# Mutational analysis of a minibinder against a DUF2017 family protein

The binder covered a mostly helical surface of a DUF2017 family protein from Mycetocola, where exposed hydrophobic patches lay among charged side chains and were bordered by loops. The starting design, an 81-residue minibinder, met this surface with its first two helices. All structures and binding outcomes described here were computed, and none came from an experiment.

Target sequence: MSVSIGAVHLDQNGFTLLLEEHERAILSDLAVQLIEVLEDPTDPVSERLYPDAYPEDAEASAEFRRLTRGDLDDARIHGARLLADTIPADPAPALSRADAETVMRALGDLRQVLAERLSITTQTPEADPEEPLTGLYDWLGYIQESLVLALVRGDEESGRLAKS

Starting binder sequence: MNKKRNEVLLDIFVDELKEHPPIVKKGVKKRSGSKGDSKEDLKEAIEYFLEQFLENEAFLYSDEDFYDLLLEALDKIVDEL

The predicted pose of the binder on its target:
């Protein structure tokens, strides 16, 4: 089985991102910046990534965050490291299903950082089209959707999903 | 196609929780002081992670099936943890 779905090629070796060299470099640079953001507890993106678990109980929410944030940061950094170190490789590596899942989540983390920088909120849900970062935000979403659709196809072919 | 996408995305979410079950339980145990509330407290913590996962994928979710998907997933996930 061999198929391309948007920005992703799926075959017997796994999932391969179909990115040009400069696009892979951009993605790697964004991943490095995500790691730096995660290591800075004062970055305003922290409230997006770690909102209150108990919105009406600030003390309980702070305790939940204190107990869980270190481990959650480690998981996010793992995904960002995968992007930074393996996606720019030439030739591009075929990702396992597990690594494709990790990449999809890391792209989501990157989009949350961009959403914070672009001031995307429920009151202003669309990014300003003249902001330079809007193209990156939309591009990452395109890659995420491509990965999700490729994961669906892969699961259908492997029998993890019923074909219909 | 949305149903298949939601199933795959939930499968990915469940894989993440299974990789890190001590994270979820650690947060819940310290908040709860009552033995009788631990299952419901665990469901609340899982809902928090599900909401975070779906917000990261807001581009991918726009329909009204989220609540039904959450309800189907939560009881099964809690029983497995």
């Amino acid at each position: 089985m061999s198929v391309s779905i948007g920005a992703v090629h799926l075959d017997q070796n796994g999932f391969t991102l179909l990115l040009e060299e400069h696009e892979r470099a951009i993605l790697s640079d964004l991943a490095v910046q995500l790691i730096e953001v995660l290591e800075d507890p004062t970055d305003p993106v922290s409230e997006r990534l770690y909102p209150d678990a108990y919105p009406e109980d600030a003390e309980a929410s702070a305790e939940f965050r204190r107990l869980t944030r270190g481990d959650l940061d480690d998981a996010r950094i793992h995904g960002a490291r995968l992007l930074a170190d393996t996606i720019p490789a030439d030739p591009a590596p075929a990702l396992s299903r597990a690594d494709a899942e990790t990449v999809m989540r890391a792209l989501g983390d990157l989009r949350q950082v961009l959403a914070e920088r672009l001031s995307i909120t429920t009151q202003t849900p669309e990014a300003d089209p003249e902001e330079p970062l809007t193209g990156l935000y939309d591009w990452l979403g395109y890659i995420q959707e491509s990965l999700v659709l490729a994961l669906v196809r892969g699961d259908e072919e492997s029998g993890r999903l019923a074909k219909s | 196609m949305n149903k298949k996408r939601n199933e795959v995305l939930l499968d990915i979410f469940v894989d993440e929780l299974k990789e890190h079950p001590p994270i979820v339980k650690k947060g819940v145990k310290k908040r709860s002081g009552s033995k009788g509330d631990s299952k419901e407290d665990l469901k609340e913590a899982i809902e928090y992670f599900l909401e975070q996962f779906l917000e990261n994928e807001a581009f991918l979710y726009s329909d009204e099936d989220f609540y039904d998907l959450l309800l189907e997933a939560l009881d099964k996930i809690v029983d497995e943890l």

Each variant was compared with the parent sequence, meaning the best design up to that point. Residues belong to the binder unless identified as the target's.

## 1. K4->R, E7->K and V8->I

In the first helix, K4 formed a salt bridge with target E156, E7 lay against target L161, and V8 contacted target L151 and V152. The variant ranked lower than the parent sequence. It could not be placed reliably on the target, which left the cause unresolved.

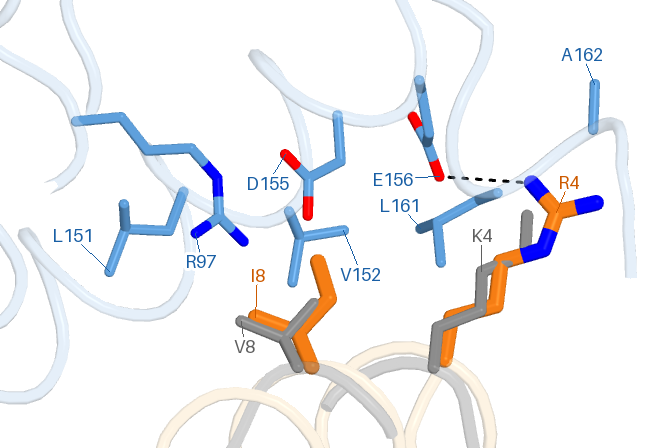
K4->R and V8->I near target L151, V152 and E156, with old side chains in gray, new ones in orange and target residues in blue. These views use one predicted model apiece and draw its polar contacts as dashes; the text goes by what most predictions agree on, which may be fewer bonds.

## 2. L9->F and K30->V

L9 rested on target V148, while K30, farther along the first helix, had no consistent partner. The pair was predicted to weaken binding. No dependable complex emerged, although phenylalanine may have been too bulky for the space that leucine occupied.

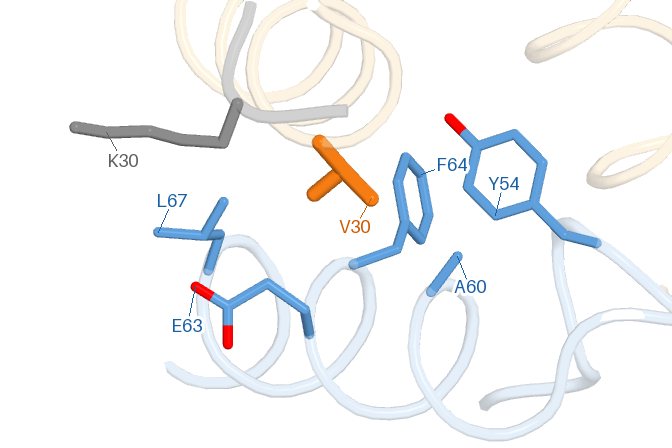
K30->V near target E63, F64 and L67.

## 3. R5->N and K30->R

R5 paired with target E145 and touched target V148, whereas K30 made no lasting contact. The predicted effect was negative, and the binding geometry was uncertain. Short, neutral asparagine cannot reproduce arginine's salt bridge, which may have contributed.

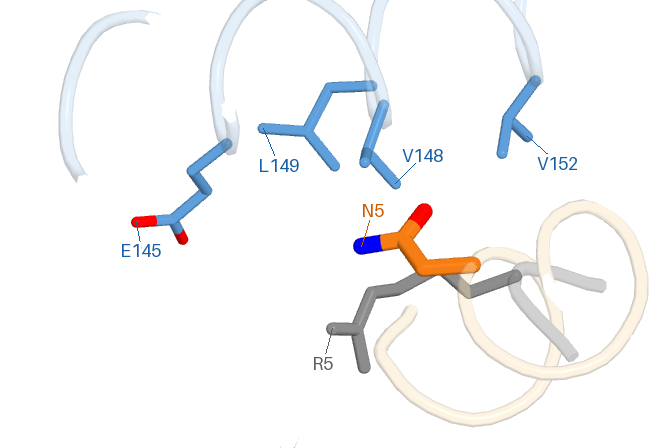
R5->N beside target E145, V148 and L149.

## 4. V8->S and L60->Y

V8 sat against target L151 and V152, and L60, in the second helix, only grazed target E145. These mutations were computed to be unfavorable. The new contacts could not be assigned, but polar serine would plausibly cover the hydrophobic patch less well than valine.

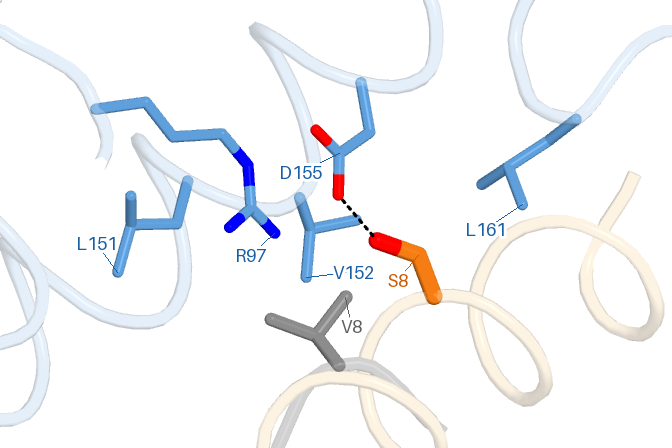
V8->S beside target L151 and V152.

## 5. K4->Q and N56->V

K4 bridged to target E156 and hydrogen-bonded to target S164, while N56, in the second helix, hydrogen-bonded to target D109 and Q112. The variant was predicted to bind more weakly. Its placement was unclear, so the loss of these polar interactions remained only a possible explanation.

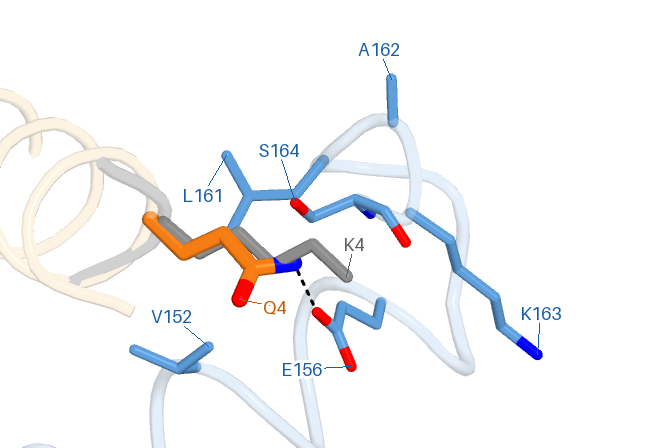
K4->Q near target E156 and S164.

## 6. R5->L, Y48->K and F49->L

R5 paired with target E145. In the second helix, Y48 lay along target P51, D52, A53 and F64, and F49 met target F64 and L72. The combination ranked lower and gave no trustworthy binding mode. Removing two aromatic rings and a salt bridge may have loosened both helices.

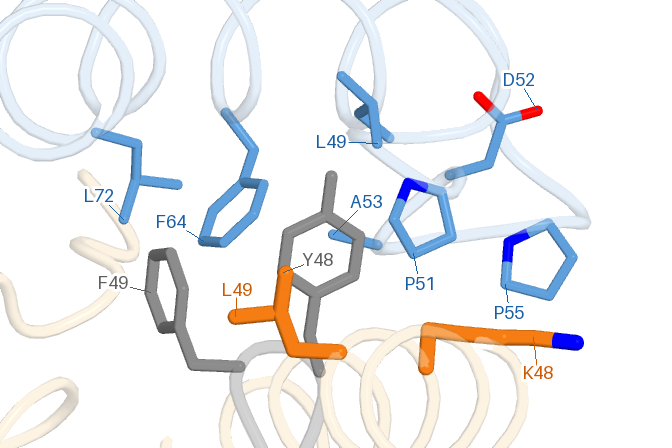
Y48->K and F49->L among target P51, A53, F64 and L72.

## 7. R5->Y, Q52->N and E55->D

R5 supplied the salt bridge to target E145, Q52 hydrogen-bonded to the backbone of target L49, and E55 brushed target Q112. Binding was predicted to weaken. No reliable geometry was obtained, but this was again consistent with a preference for positive charge at position 5.

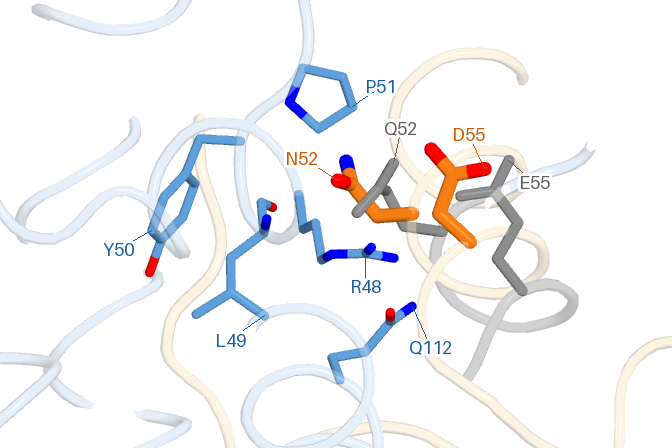
Q52->N and E55->D near target L49, P51 and Q112, with the variant superimposed on the earlier design's pose.

## 8. E16->Q and S62->K

E16, in the first helix, formed a salt bridge with target R105, and the loop residue S62 had no regular partner. This variant was predicted to bind more tightly and became the parent sequence.

Q16 still touched target R105, whose salt bridge passed to E19, while K62 made no persistent contact. The replacement bridge may have offset the lost charge, but the contacts did not clearly explain the gain.

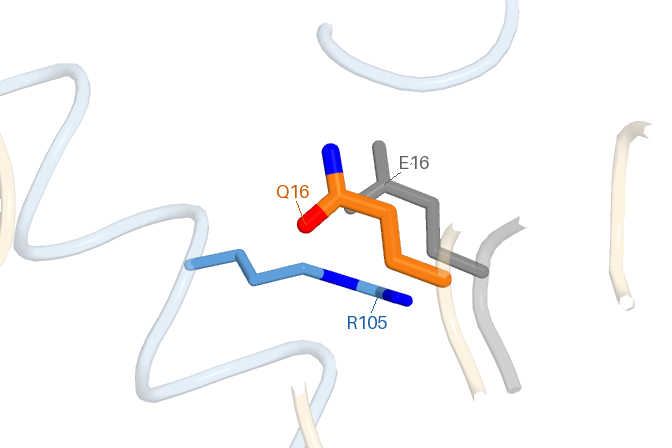
E16->Q beside target R105.

## 9. I23->Q and Q52->V

I23, in the first helix, nestled among target T68, D71 and L72, and Q52 touched target P51. The changes were computed to be unfavorable. With the binder's position uncertain, one possible cause was the placement of a polar amide where isoleucine had covered nonpolar surface.

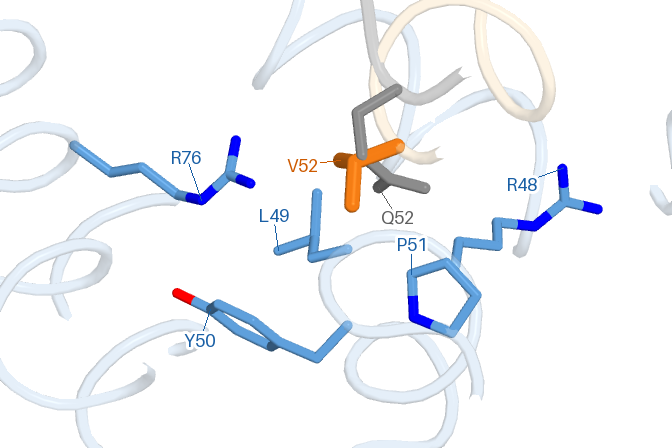
Q52->V near target L49, Y50 and P51.

## 10. R5->F, Y48->F and L60->A

R5 paired with target E145, Y48 hydrogen-bonded to the backbone of target P51, and L60 skimmed target E145 and V148. The predicted effect was strongly negative. No credible complex was available to inspect, though losing the arginine charge, the tyrosine hydroxyl or the leucine bulk could each have mattered.

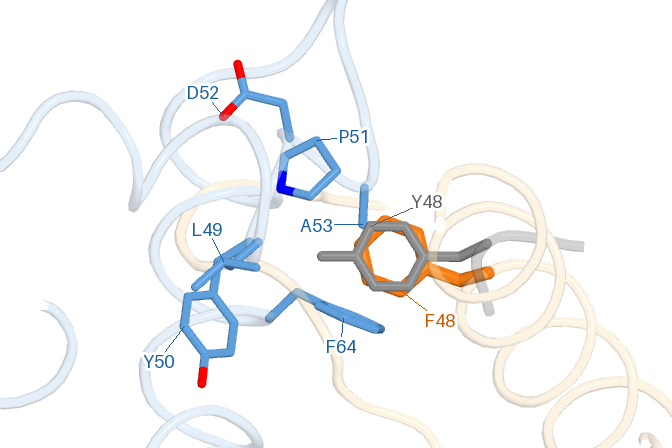
Y48->F near target P51, A53 and F64, with the variant overlaid on the earlier design's pose.

## 11. Q16->E, F49->Y and F59->L

Q16 touched target R105, F49 contacted target F64 and L72, and F59, late in the second helix, lay on target G141, Q144 and E145. Together the mutations were predicted to strengthen binding greatly, and all were carried forward.

The binder shifted on the target. E16 regained its salt bridge with target R105, Y49 settled against target P51, A53 and F64, and L59 reached the target loop at I120, T121 and T122. L9 also gained contact with target M104, while D11 and D15 no longer sat near acidic target residues. Better packing and less charge repulsion may explain the gain, which could not be assigned to any single mutation.

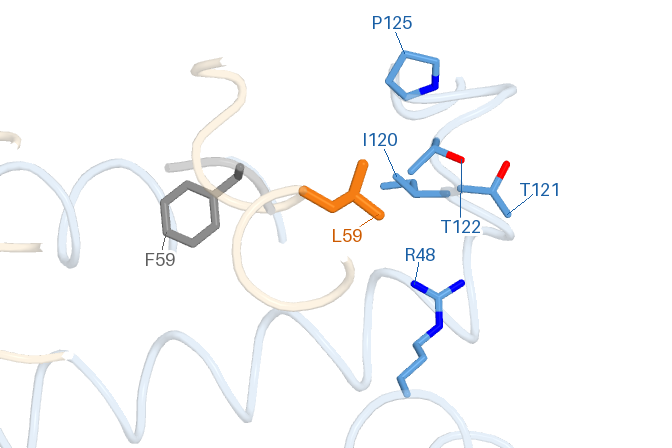
F59->L near target I120, T121 and T122, with the old binder superimposed on the new pose.

## 12. V24->I and L60->F

V24, in the first helix, touched target F64. L60 now fitted against target G108, R111 and Q112, with its backbone hydrogen-bonded to that arginine. The variant ranked far lower.

I24 kept the same partner. F60 reached target Y137 but lost the hydrogen bond, and L9 and F13 lost contact with target M104 and R105, respectively. The altered side-chain shapes may have kept the helices from seating closely.

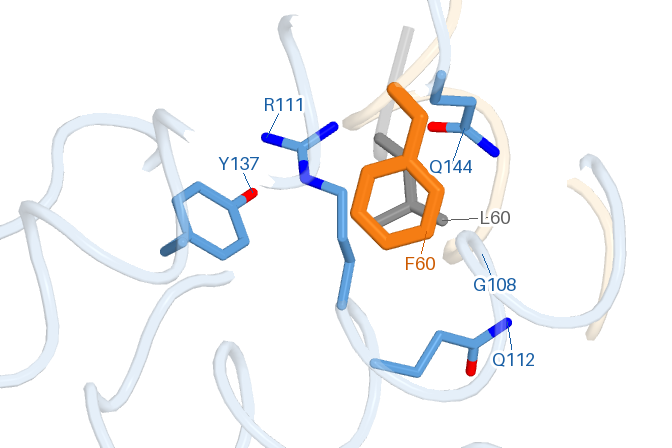
L60->F among target G108, R111, Q112 and Y137.

## 13. E16->K, F53->V and L60->I

E16 paired with target R105, F53 rested on target P51, and L60 occupied the site around target G108. Much weaker binding was predicted.

K16 lost the salt bridge and lay near target R76, a like charge, while E57 also lost its bridge to target R105. Because V53 and I60 retained their partners, the charge reversal was a plausible cause, although it was not tested alone.

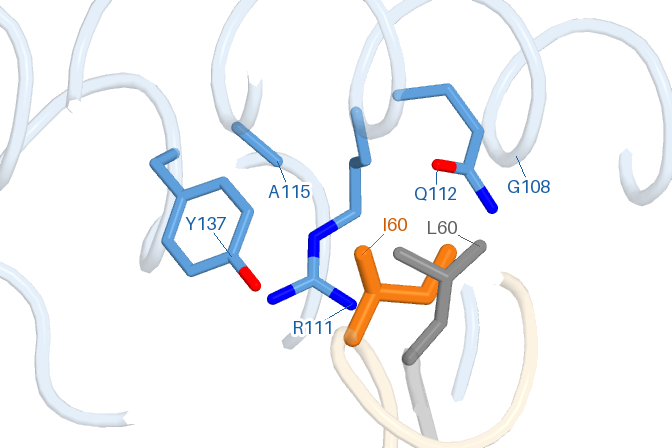
L60->I among target G108, R111, Q112 and Y137.

## 14. G27->S and E55->D

G27, in the first helix, made only glancing contact with target F64, L67 and T68, and E55 touched target T122. The pair was computed to be favorable, and this variant became the parent sequence.

S27 and V24 both came to rest on target T68, and R31 reached target L67, whereas D55 had no stable contact. Serine may have filled a small gap left by glycine, though its effect was not separated from that of D55.

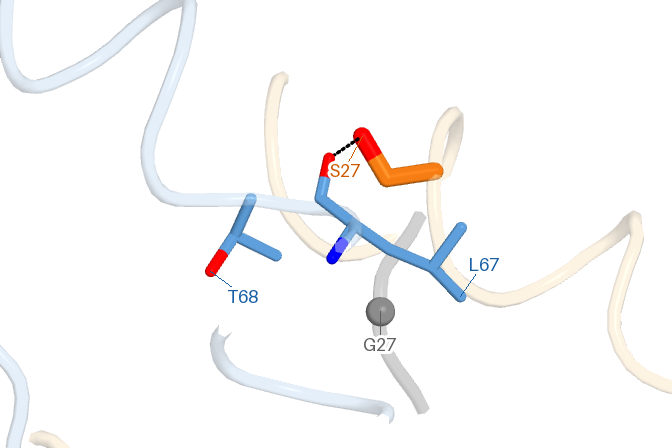
G27->S beside target L67 and T68, with the old binder overlaid on the new pose.

## 15. K30->L and R31->H

K30 had no regular partner, while R31, in the loop after the first helix, lay against target L67. These mutations were predicted to weaken binding substantially. Neither new side chain engaged the target consistently. Histidine may have lacked arginine's reach toward target L67, but this hardly explained so large an effect.

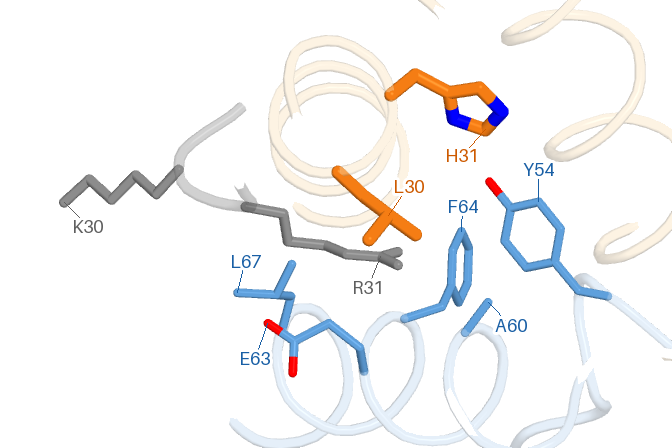
K30->L and R31->H near target E63, F64 and L67, with the old binder superimposed on the new pose.

## 16. E16->W, E57->N and Y61->M

E16 and E57 bridged to target R105 from separate helices, and Y61 hydrogen-bonded to target Q144. The combination was computed to be highly unfavorable.

The binder moved, leaving W16 against target L72 and R105, N57 hydrogen-bonded to target Q144, and M61 without a steady partner. The new contacts probably failed to compensate for removing both acidic groups from around target R105.

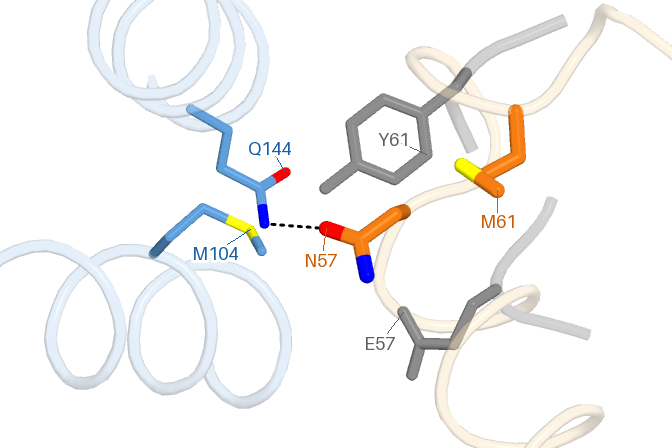
E57->N and Y61->M near target M104 and Q144, with the old binder overlaid on the new pose.

## 17. R31->H and A45->P

R31 contacted target L67, and A45, in the second helix, touched target Y54. The variant ranked far below the parent sequence.

H31 hydrogen-bonded to target Y54, which P45 also touched, and S27 lost contact with target T68. Proline may have distorted the helix, and histidine again failed to preserve the contact with target L67.

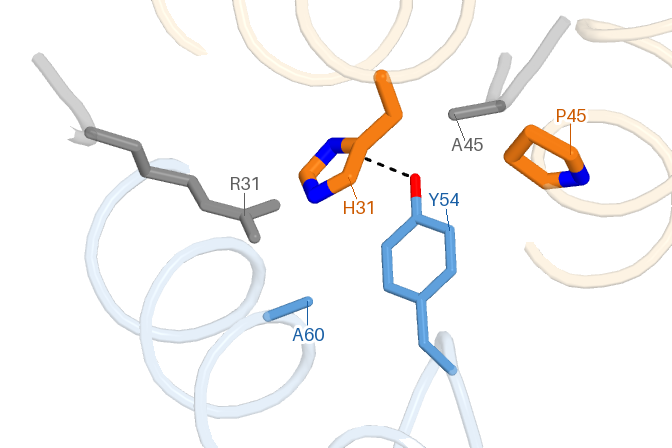
R31->H and A45->P near target Y54 and A60, with the old binder superimposed on the new pose.

## Final design and target preferences

Variant 14 was the best design overall and ranked far higher than the start, with a confidently predicted interface. It carried G27->S, F49->Y, E55->D, F59->L and S62->K.

Final binder sequence: MNKKRNEVLLDIFVDELKEHPPIVKKSVKKRSGSKGDSKEDLKEAIEYYLEQFLDNEALLYKDEDFYDLLLEALDKIVDEL

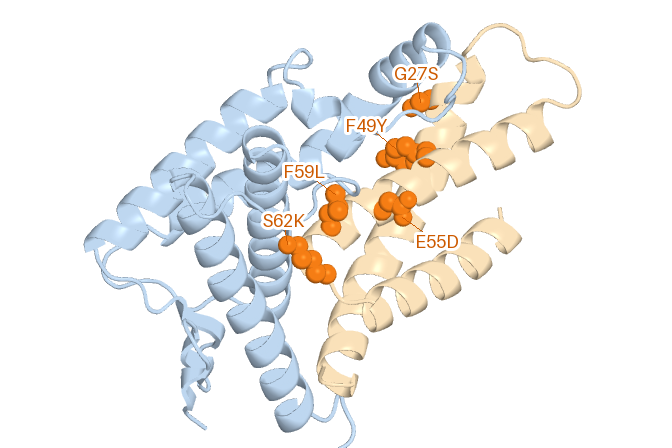
The final complex, with the target in pale blue, the binder in pale orange and side chains that differ from the start as orange spheres.

The predictions favored a first helix with aliphatic side chains at positions 8, 9 and 12, covering target V152, V148 and M104. Farther along, I23, V24 and a small serine at 27 covered target F64, T68 and L72. On the second helix, they favored tyrosine at 49 against target P51 and F64, leucine at 59 beside target T121 and T122, and leucine at 60 near target G108 and Y137.

Complementary polar groups completed the modelled interface. K4 and R5 met target E156 and E145, acidic residues at 16 and 57 shared target R105, and Y61 hydrogen-bonded to target Q144. In the loops, K62 paired with target E126 and R31 lay on target L67.

The predictions disfavored variants with polar residues at 8 or 23, phenylalanine at 9, lysine or tryptophan at 16, histidine at 31 or proline at 45, as well as every variant that replaced K4, R5, Y48 or L60. Because mutations were always made in combination, these preferences for individual positions remained inferences.